The binder covered a patch of β-strands and an adjoining loop near the start of the target chain, where methionine, phenylalanine and alanine side chains lay among acidic ones. The target was a bacterial gamma-butyrobetaine hydroxylase-like N-terminal domain-containing protein, and the binder was a helical miniprotein of 74 residues. All structures and changes in binding described here were computed, not measured.

Target sequence: MKSIMLFESELAIDWGANKTTTISYVRLRELCPCAMCSGETDALGNTYGGKKETPKKNLIITQYKGVGHYGLQFFFSDGHKDGIYTFELLKTL

Starting binder sequence: GRSSRMRRIFRRSMRRAYRRLRRLLRSSELKRLLDEAFDIIEDMEDNMADDDDEELQRLTRLMNRVIRIFDALN

In silico complex, binder last:
């Protein structure tokens, strides 16, 4: 990750080599990979739990922290902070 | 390059924030101040070196603080 910028309603990450992620905070929140948002999947492919809540339109990221050398934790203005987004995931967005 | 992808994203975000804030402000004086603030930010970006990511980050933080100030006045 070369750089990250937080704009008014969207996140931008420069990975270098002309690769950039641009994603709105609302969409990023919708895609939160934590167990509370996406649920848990058993060995048979069944998913249990998870809560698909529609984020508010004015959602923002108030801070972010690096996690190891593989991802970021985002702190959302709705209080949600449980998701750890891997760099591999963020590059697909 | 002359106009990096991050600079293009910055300019798009700047224009979007400006349009939103100008629509919300009711005072002619506040609208004039907003116009002046965003003209300064635009000029700073225009005069910035093409590959200066650190300066673009500082300018983005400045823009975000300006946006927060005008949101608080609204």
């Amino acid at each position: 990750m070369k750089s990250i910028m937080l704009f008014e309603s969207e996140l931008a990450i420069d990975w270098g080599a002309n690769k950039t992620t641009t994603i709105s905070y609302v969409r990023l929140r919708e895609l939160c990979p934590c167990a509370m948002c996406s649920g848990e999947t058993d060995a048979l492919g069944n998913t249990y739990g998870g809560k698909k809540e529609t984020p508010k339109k004015n959602l923002i990221i108030t801070q972010y922290k690096g996690v190891g050398h593989y991802g970021l934790q985002f702190f959302f203005s709705d209080g949600h902070k449980d998701g750890i987004y891997t760099f591999e995931l963020l590059k697909t967005l | 390059g002359r106009s990096s992808r991050m600079r293009r994203i910055f300019r798009r975000s700047m224009r979007r924030a400006y349009r939103r804030l100008r629509r919300l402000l009711r005072s002619s004086e506040l609208k004039r101040l907003l116009d002046e603030a965003f003209d300064i930010i635009e000029d700073m970006e225009d005069n910035m070196a093409d590959d200066d990511d650190e300066e673009l980050q500082r300018l983005t933080r400045l823009m975000n603080r300006v946006i927060r100030i005008f949101d608080a006045l609204n």

The binder's first and third helices met around target M5, in a strand, and target F7, in the loop. Arginines on the first helix paired with target E8 and E10. Each candidate was made from the parent, meaning the best design up to that point, and compared with it.

The first candidate combined S13V in the first helix with Q57R in the third. The serine had rested against target F7, and the glutamine against target M5. For binding to the target, the pair was predicted to be highly detrimental. No reliable complex emerged. A long, charged arginine may have suited the methionine poorly, but the two effects could not be separated.

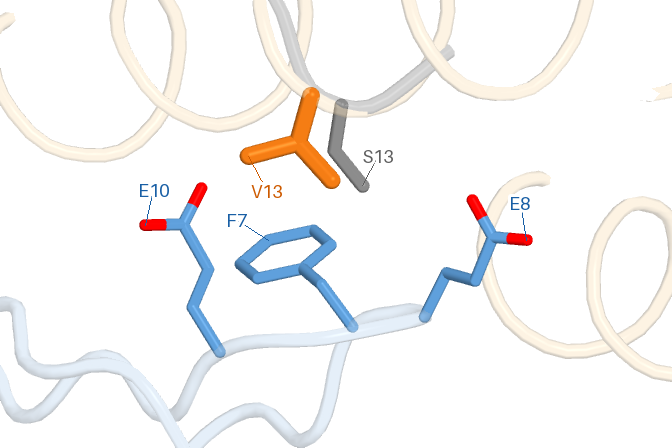
S13V, overlaid on the parent's pose near target F7, E8 and E10, with the old side chain gray, the new one orange and target residues blue. These views use one predicted model apiece and draw its polar contacts as dashes; the text goes by what most predictions agree on, which may be fewer bonds.

Q57N shortened that same glutamine beside target M5, while I69T replaced a third-helix residue with no lasting target contact. In this variant, the binder's modelled hold was stronger, and it became the parent. N57 still met target M5, and binder D53 gained a hydrogen bond to target S3. The shorter amide may have let the helix settle closer to the strand, though I69T could also have contributed.

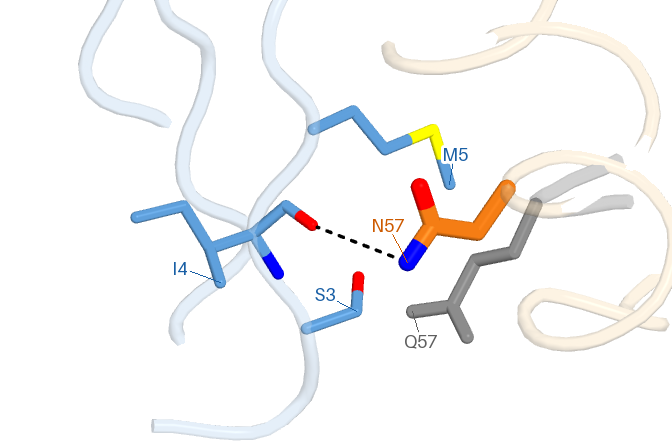
Q57N beside target S3, I4 and M5.

N57W and T60W put tryptophans where the third helix had touched target M5 and F7, respectively. This candidate was predicted to bind far less tightly than the parent. Its placement was uncertain, perhaps because two large rings could not fit where small side chains had been.

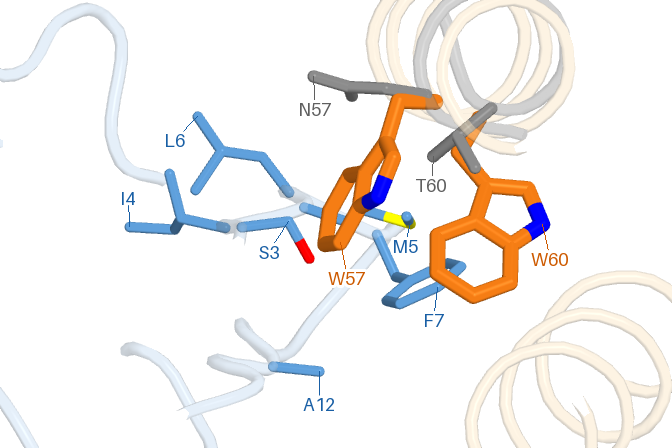
N57W and T60W, overlaid on the parent's pose along target S3 to F7 and A12.

F10I and M63A changed two residues that approached target F7 from different helices. With these replacements, the binder was expected to grip much worse. No dependable pose was found. Both side chains had shrunk, which plausibly removed the nonpolar cover around the target's ring.

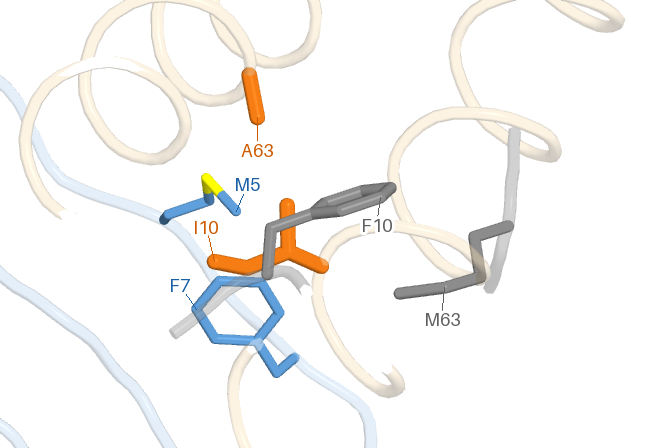
F10I and M63A near target M5 and F7.

The next candidate carried D53M, T60V and R65A, all in the third helix. D53 had touched target S3 and M5 and hydrogen-bonded to the serine, but lay near the like charge of target D14. T60 had met target F7, and R65 had no regular partner on the target. For predicted binding, the combination was beneficial, and all three were carried forward. M53 lay against target M5, and V60 reached both target M5 and F7. Removing a repulsive charge and exchanging a hydroxyl for a methyl probably suited this greasy patch, although no replacement was tested alone.

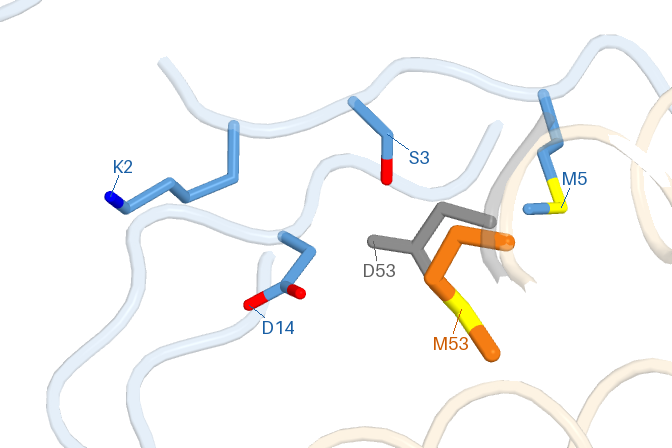
D53M among target K2, S3, M5 and D14.

M6L and F10Y altered the first helix, where M6 had spanned target M5, A12 and D14, and F10 had met target F7. The computed hold was much weaker. Y10 stayed on target F7, but L6 touched target D14 and T20, leaving M5 and A12. Binder I9, M53 and M63 also lost nonpolar contacts. Branched leucine may have been unable to follow methionine's path, and the added hydroxyl may have disturbed the fit.

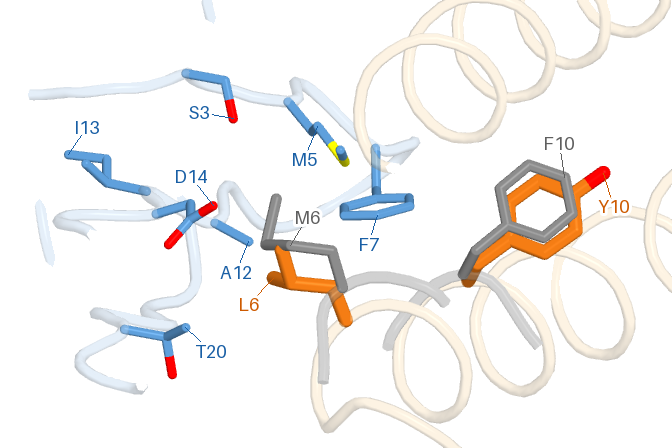
M6L and F10Y near target M5, F7, A12, D14 and T20.

F10S and L56F replaced the ring beside target F7 and a third-helix leucine beside target M5. This variant was predicted to bind far more loosely than the parent. It could not be placed with confidence. Serine probably left a gap, while phenylalanine may have crowded the methionine.

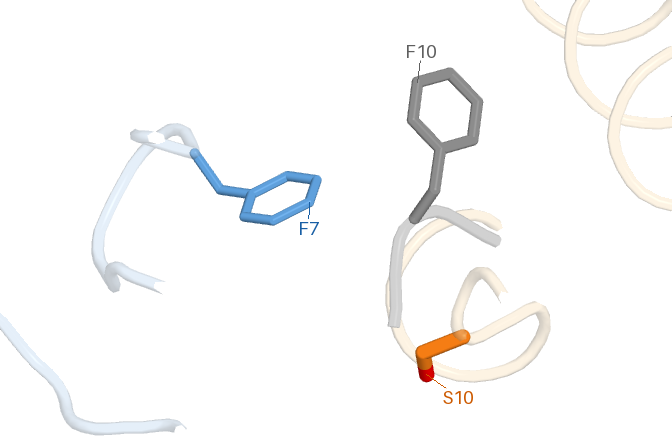
F10S, overlaid on the parent's pose beside target F7.

R20N changed the first-helix arginine paired with target E8, and L56S changed the leucine against target M5. With both, the modelled grip was much worse. N20 made no lasting contact, S56 only grazed target M5, and binder M53 and N57 lost that methionine too. Thinner nonpolar packing was a likely cause, alongside the missing salt bridge.

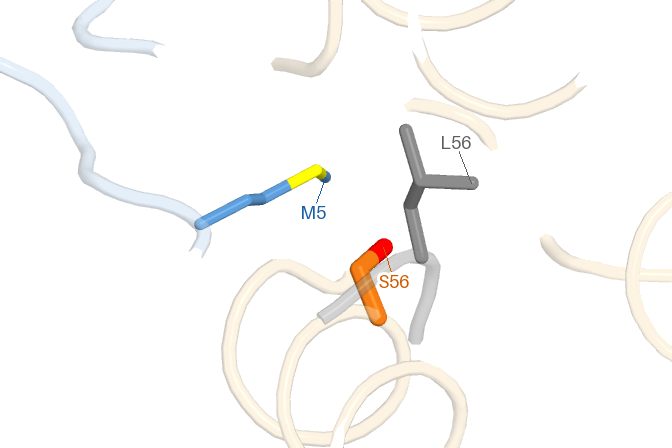
L56S beside target M5.

S13K and R20A replaced the serine against target F7 and the arginine paired with target E8. For binding, the pair was computed to be detrimental. K13 touched target F7 and formed a salt bridge with target E10, but binder R12 and R16 lost theirs to that glutamate, and A20 had no stable partner. The lysine seemed to displace existing charge pairs instead of adding to them.

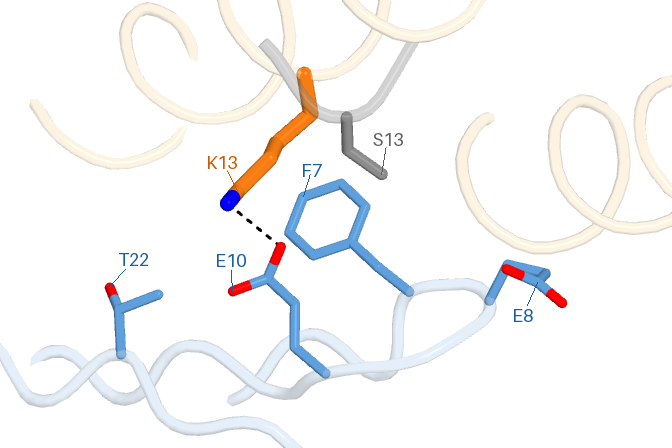
S13K near target F7, E8, E10 and T22.

R12I, A17S and V60I came together. In the first helix, R12 had paired with target E10 and A17 had brushed target E8, while V60 had met target M5 and F7. The predicted hold was much weaker. I12 made no lasting contact, and S17 and I60 kept their predecessors' partners, but binder M6 and I9 both left target A12. Isoleucine's extra carbon at position 60 may have propped the binder away, though the cause was not isolated.

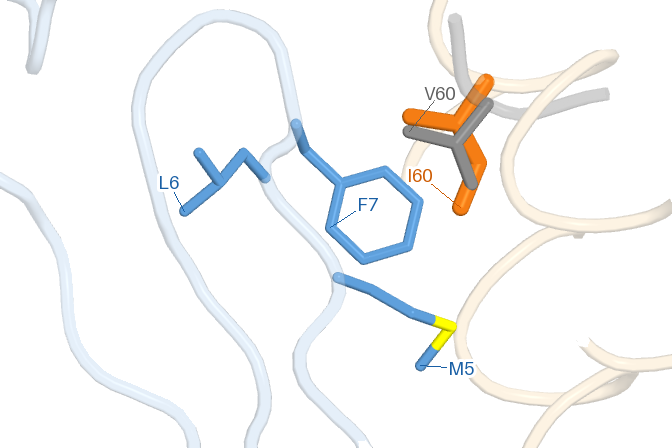
V60I near target M5, L6 and F7.

R2G changed a residue in the binder's opening loop that had touched target D14 and G16, close to the like charge of target K2. With it came R12N, at the arginine paired with target E10. This candidate was predicted to bind about as tightly as the parent, which was retained. G2 only skimmed target D14 and N18, and N12 had no regular contact. Either neither arginine contributed much, or relief of repulsion offset the lost contacts.

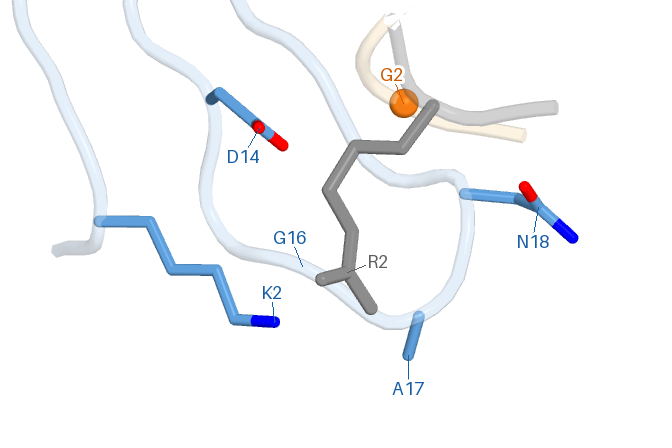
R2G near target K2, D14, G16 and N18.

R12K and R20L altered the arginines paired with target E10 and E8, and N57Y altered the asparagine against target M5. With this set, the binder was expected to grip far worse. The modelling gave no trustworthy arrangement. Position 57 again held a bulky residue, so crowding was plausible, but the accompanying replacements left that uncertain.

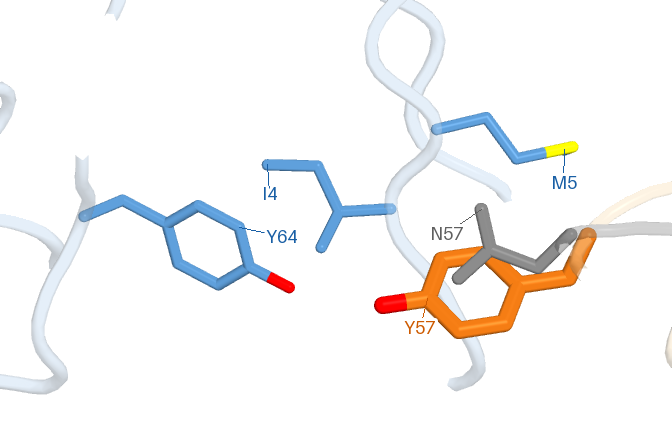
N57Y near target I4, M5 and Y64.

M6N and M63D replaced two methionines, the first touching target M5, A12 and D14 and the second target F7. For predicted binding, they were severely detrimental. No convincing complex formed in the model. Amide and carboxylate groups are costly to bury without partners, and these largely nonpolar surfaces probably offered few.

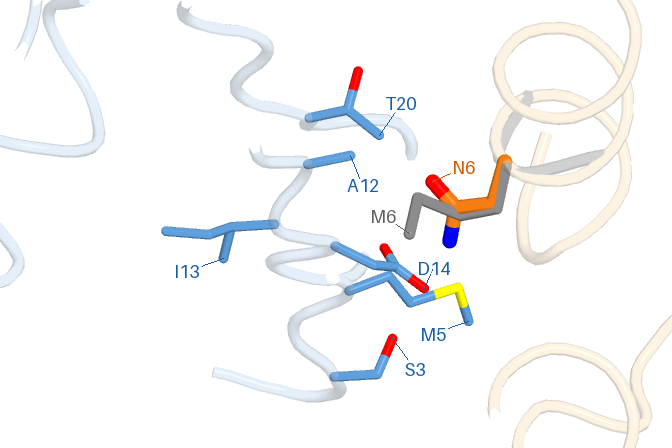
M6N, overlaid on the parent's pose near target M5, A12, I13 and D14.

R2L replaced the loop arginine beside target K2, D14 and G16, and F10D replaced the ring against target F7. The computed hold was far weaker. The binder's position was unresolved. Since R2 had been removed before with little net effect, the likelier cause was a charged aspartate facing the target's aromatic ring.

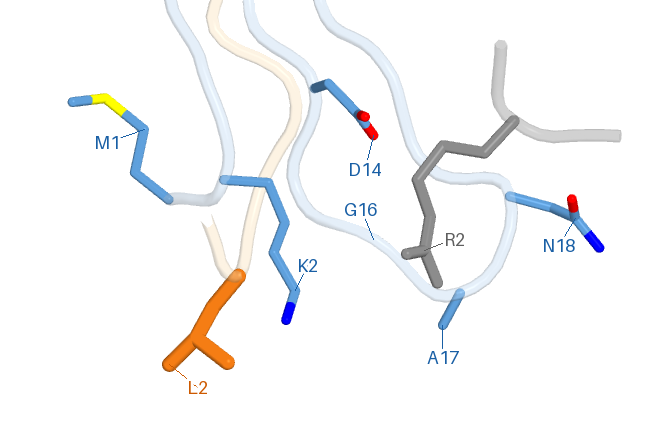
R2L, overlaid on the parent's pose near target K2, D14, G16 and N18.

R5P and S13I changed first-helix residues that had rested against target T20 and F7, respectively. This variant was predicted to bind more tightly than the parent and took its place. P5 only brushed target T20, while I13 lay against target F7 and E10. Binder M6 gained target I4 and I13, and binder I9 gained target M5, although the salt bridges from binder R12 and R20 disappeared. Broader nonpolar contact apparently outweighed those losses. Proline, often tolerated near the start of a helix, may have shared the credit. The result also hinted that Q57R, more than the similar S13V, had hurt the first candidate.

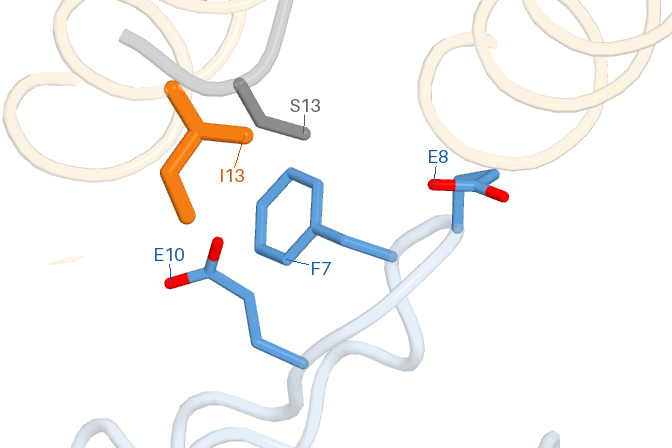
S13I near target F7, E8 and E10.

I13F enlarged the new isoleucine against target F7 and E10, and I67Y enlarged a third-helix residue against target E8. With these rings, the modelled grip was worse. Both kept their partners and F13 also reached target T22, but binder I9 lost target M5. The added bulk may have nudged the first helix out of position.

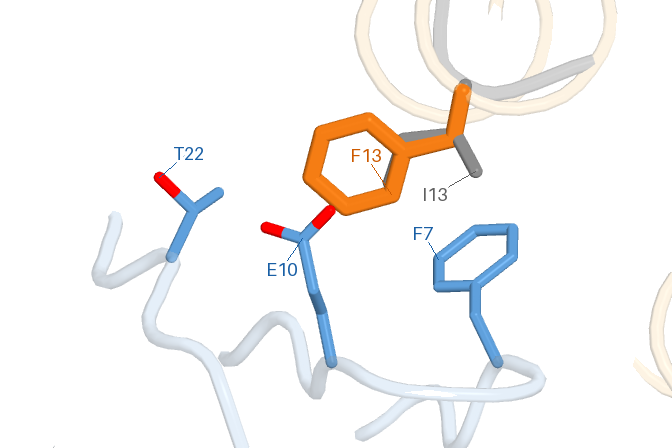
I13F near target F7, E10 and T22.

M6G removed the side chain spanning target I4, M5, A12, I13 and D14, while I13R replaced the binder's isoleucine against target F7 and E10. For binding, this was predicted to be strongly detrimental. R13 formed a salt bridge with target E10, but G6 scarcely reached target M5 and D14, and binder I9 and M53 lost contacts. The charge pair probably could not compensate for the missing methionine, and glycine may also have loosened the helix.

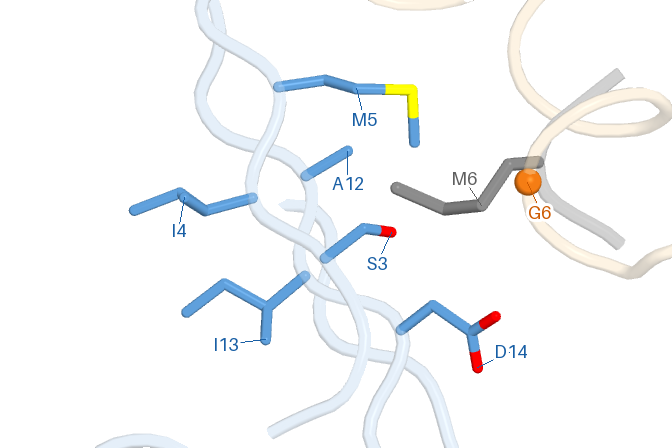
M6G near target I4, M5, A12, I13 and D14.

The best design overall carried R5P, S13I, D53M, Q57N, T60V, R65A and I69T. It was predicted to bind far better than the starting binder, with a confidently modelled interface.

Final binder sequence: GRSSPMRRIFRRIMRRAYRRLRRLLRSSELKRLLDEAFDIIEDMEDNMADDDMEELNRLVRLMNAVIRTFDALN

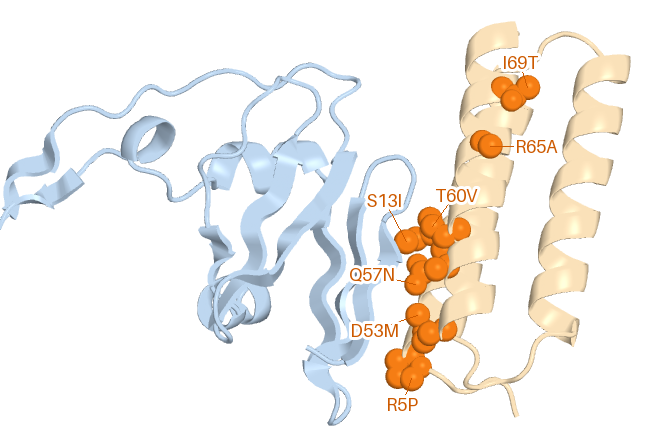
The final complex, with the target pale blue, the binder pale orange and side chains that differ from the start as orange spheres.

The predictions favored a close-fitting nonpolar cover for target M5 and F7. On the binder's first helix, that meant a flexible methionine at position 6, isoleucines at 9 and 13, and phenylalanine at 10. On the third, it meant methionines at 53 and 63, leucine at 56 and a compact valine at 60. Small amides suited the target's exposed backbone, with binder N57 hydrogen-bonding to target I4 and binder N64 to target L6 and E8. At the edge, binder R16 kept its salt bridge with target E10, while those from R12 and R20 appeared dispensable.

Because replacements were always combined, the cautions for individual positions remained inferences. The predictions disfavored shrinking binder positions 6, 10, 56 and 63 or making them polar, and placing bulkier residues at 57 and 60. They also argued against an acid at 53, close to target D14, and against giving up nonpolar fit at 13 for a salt bridge.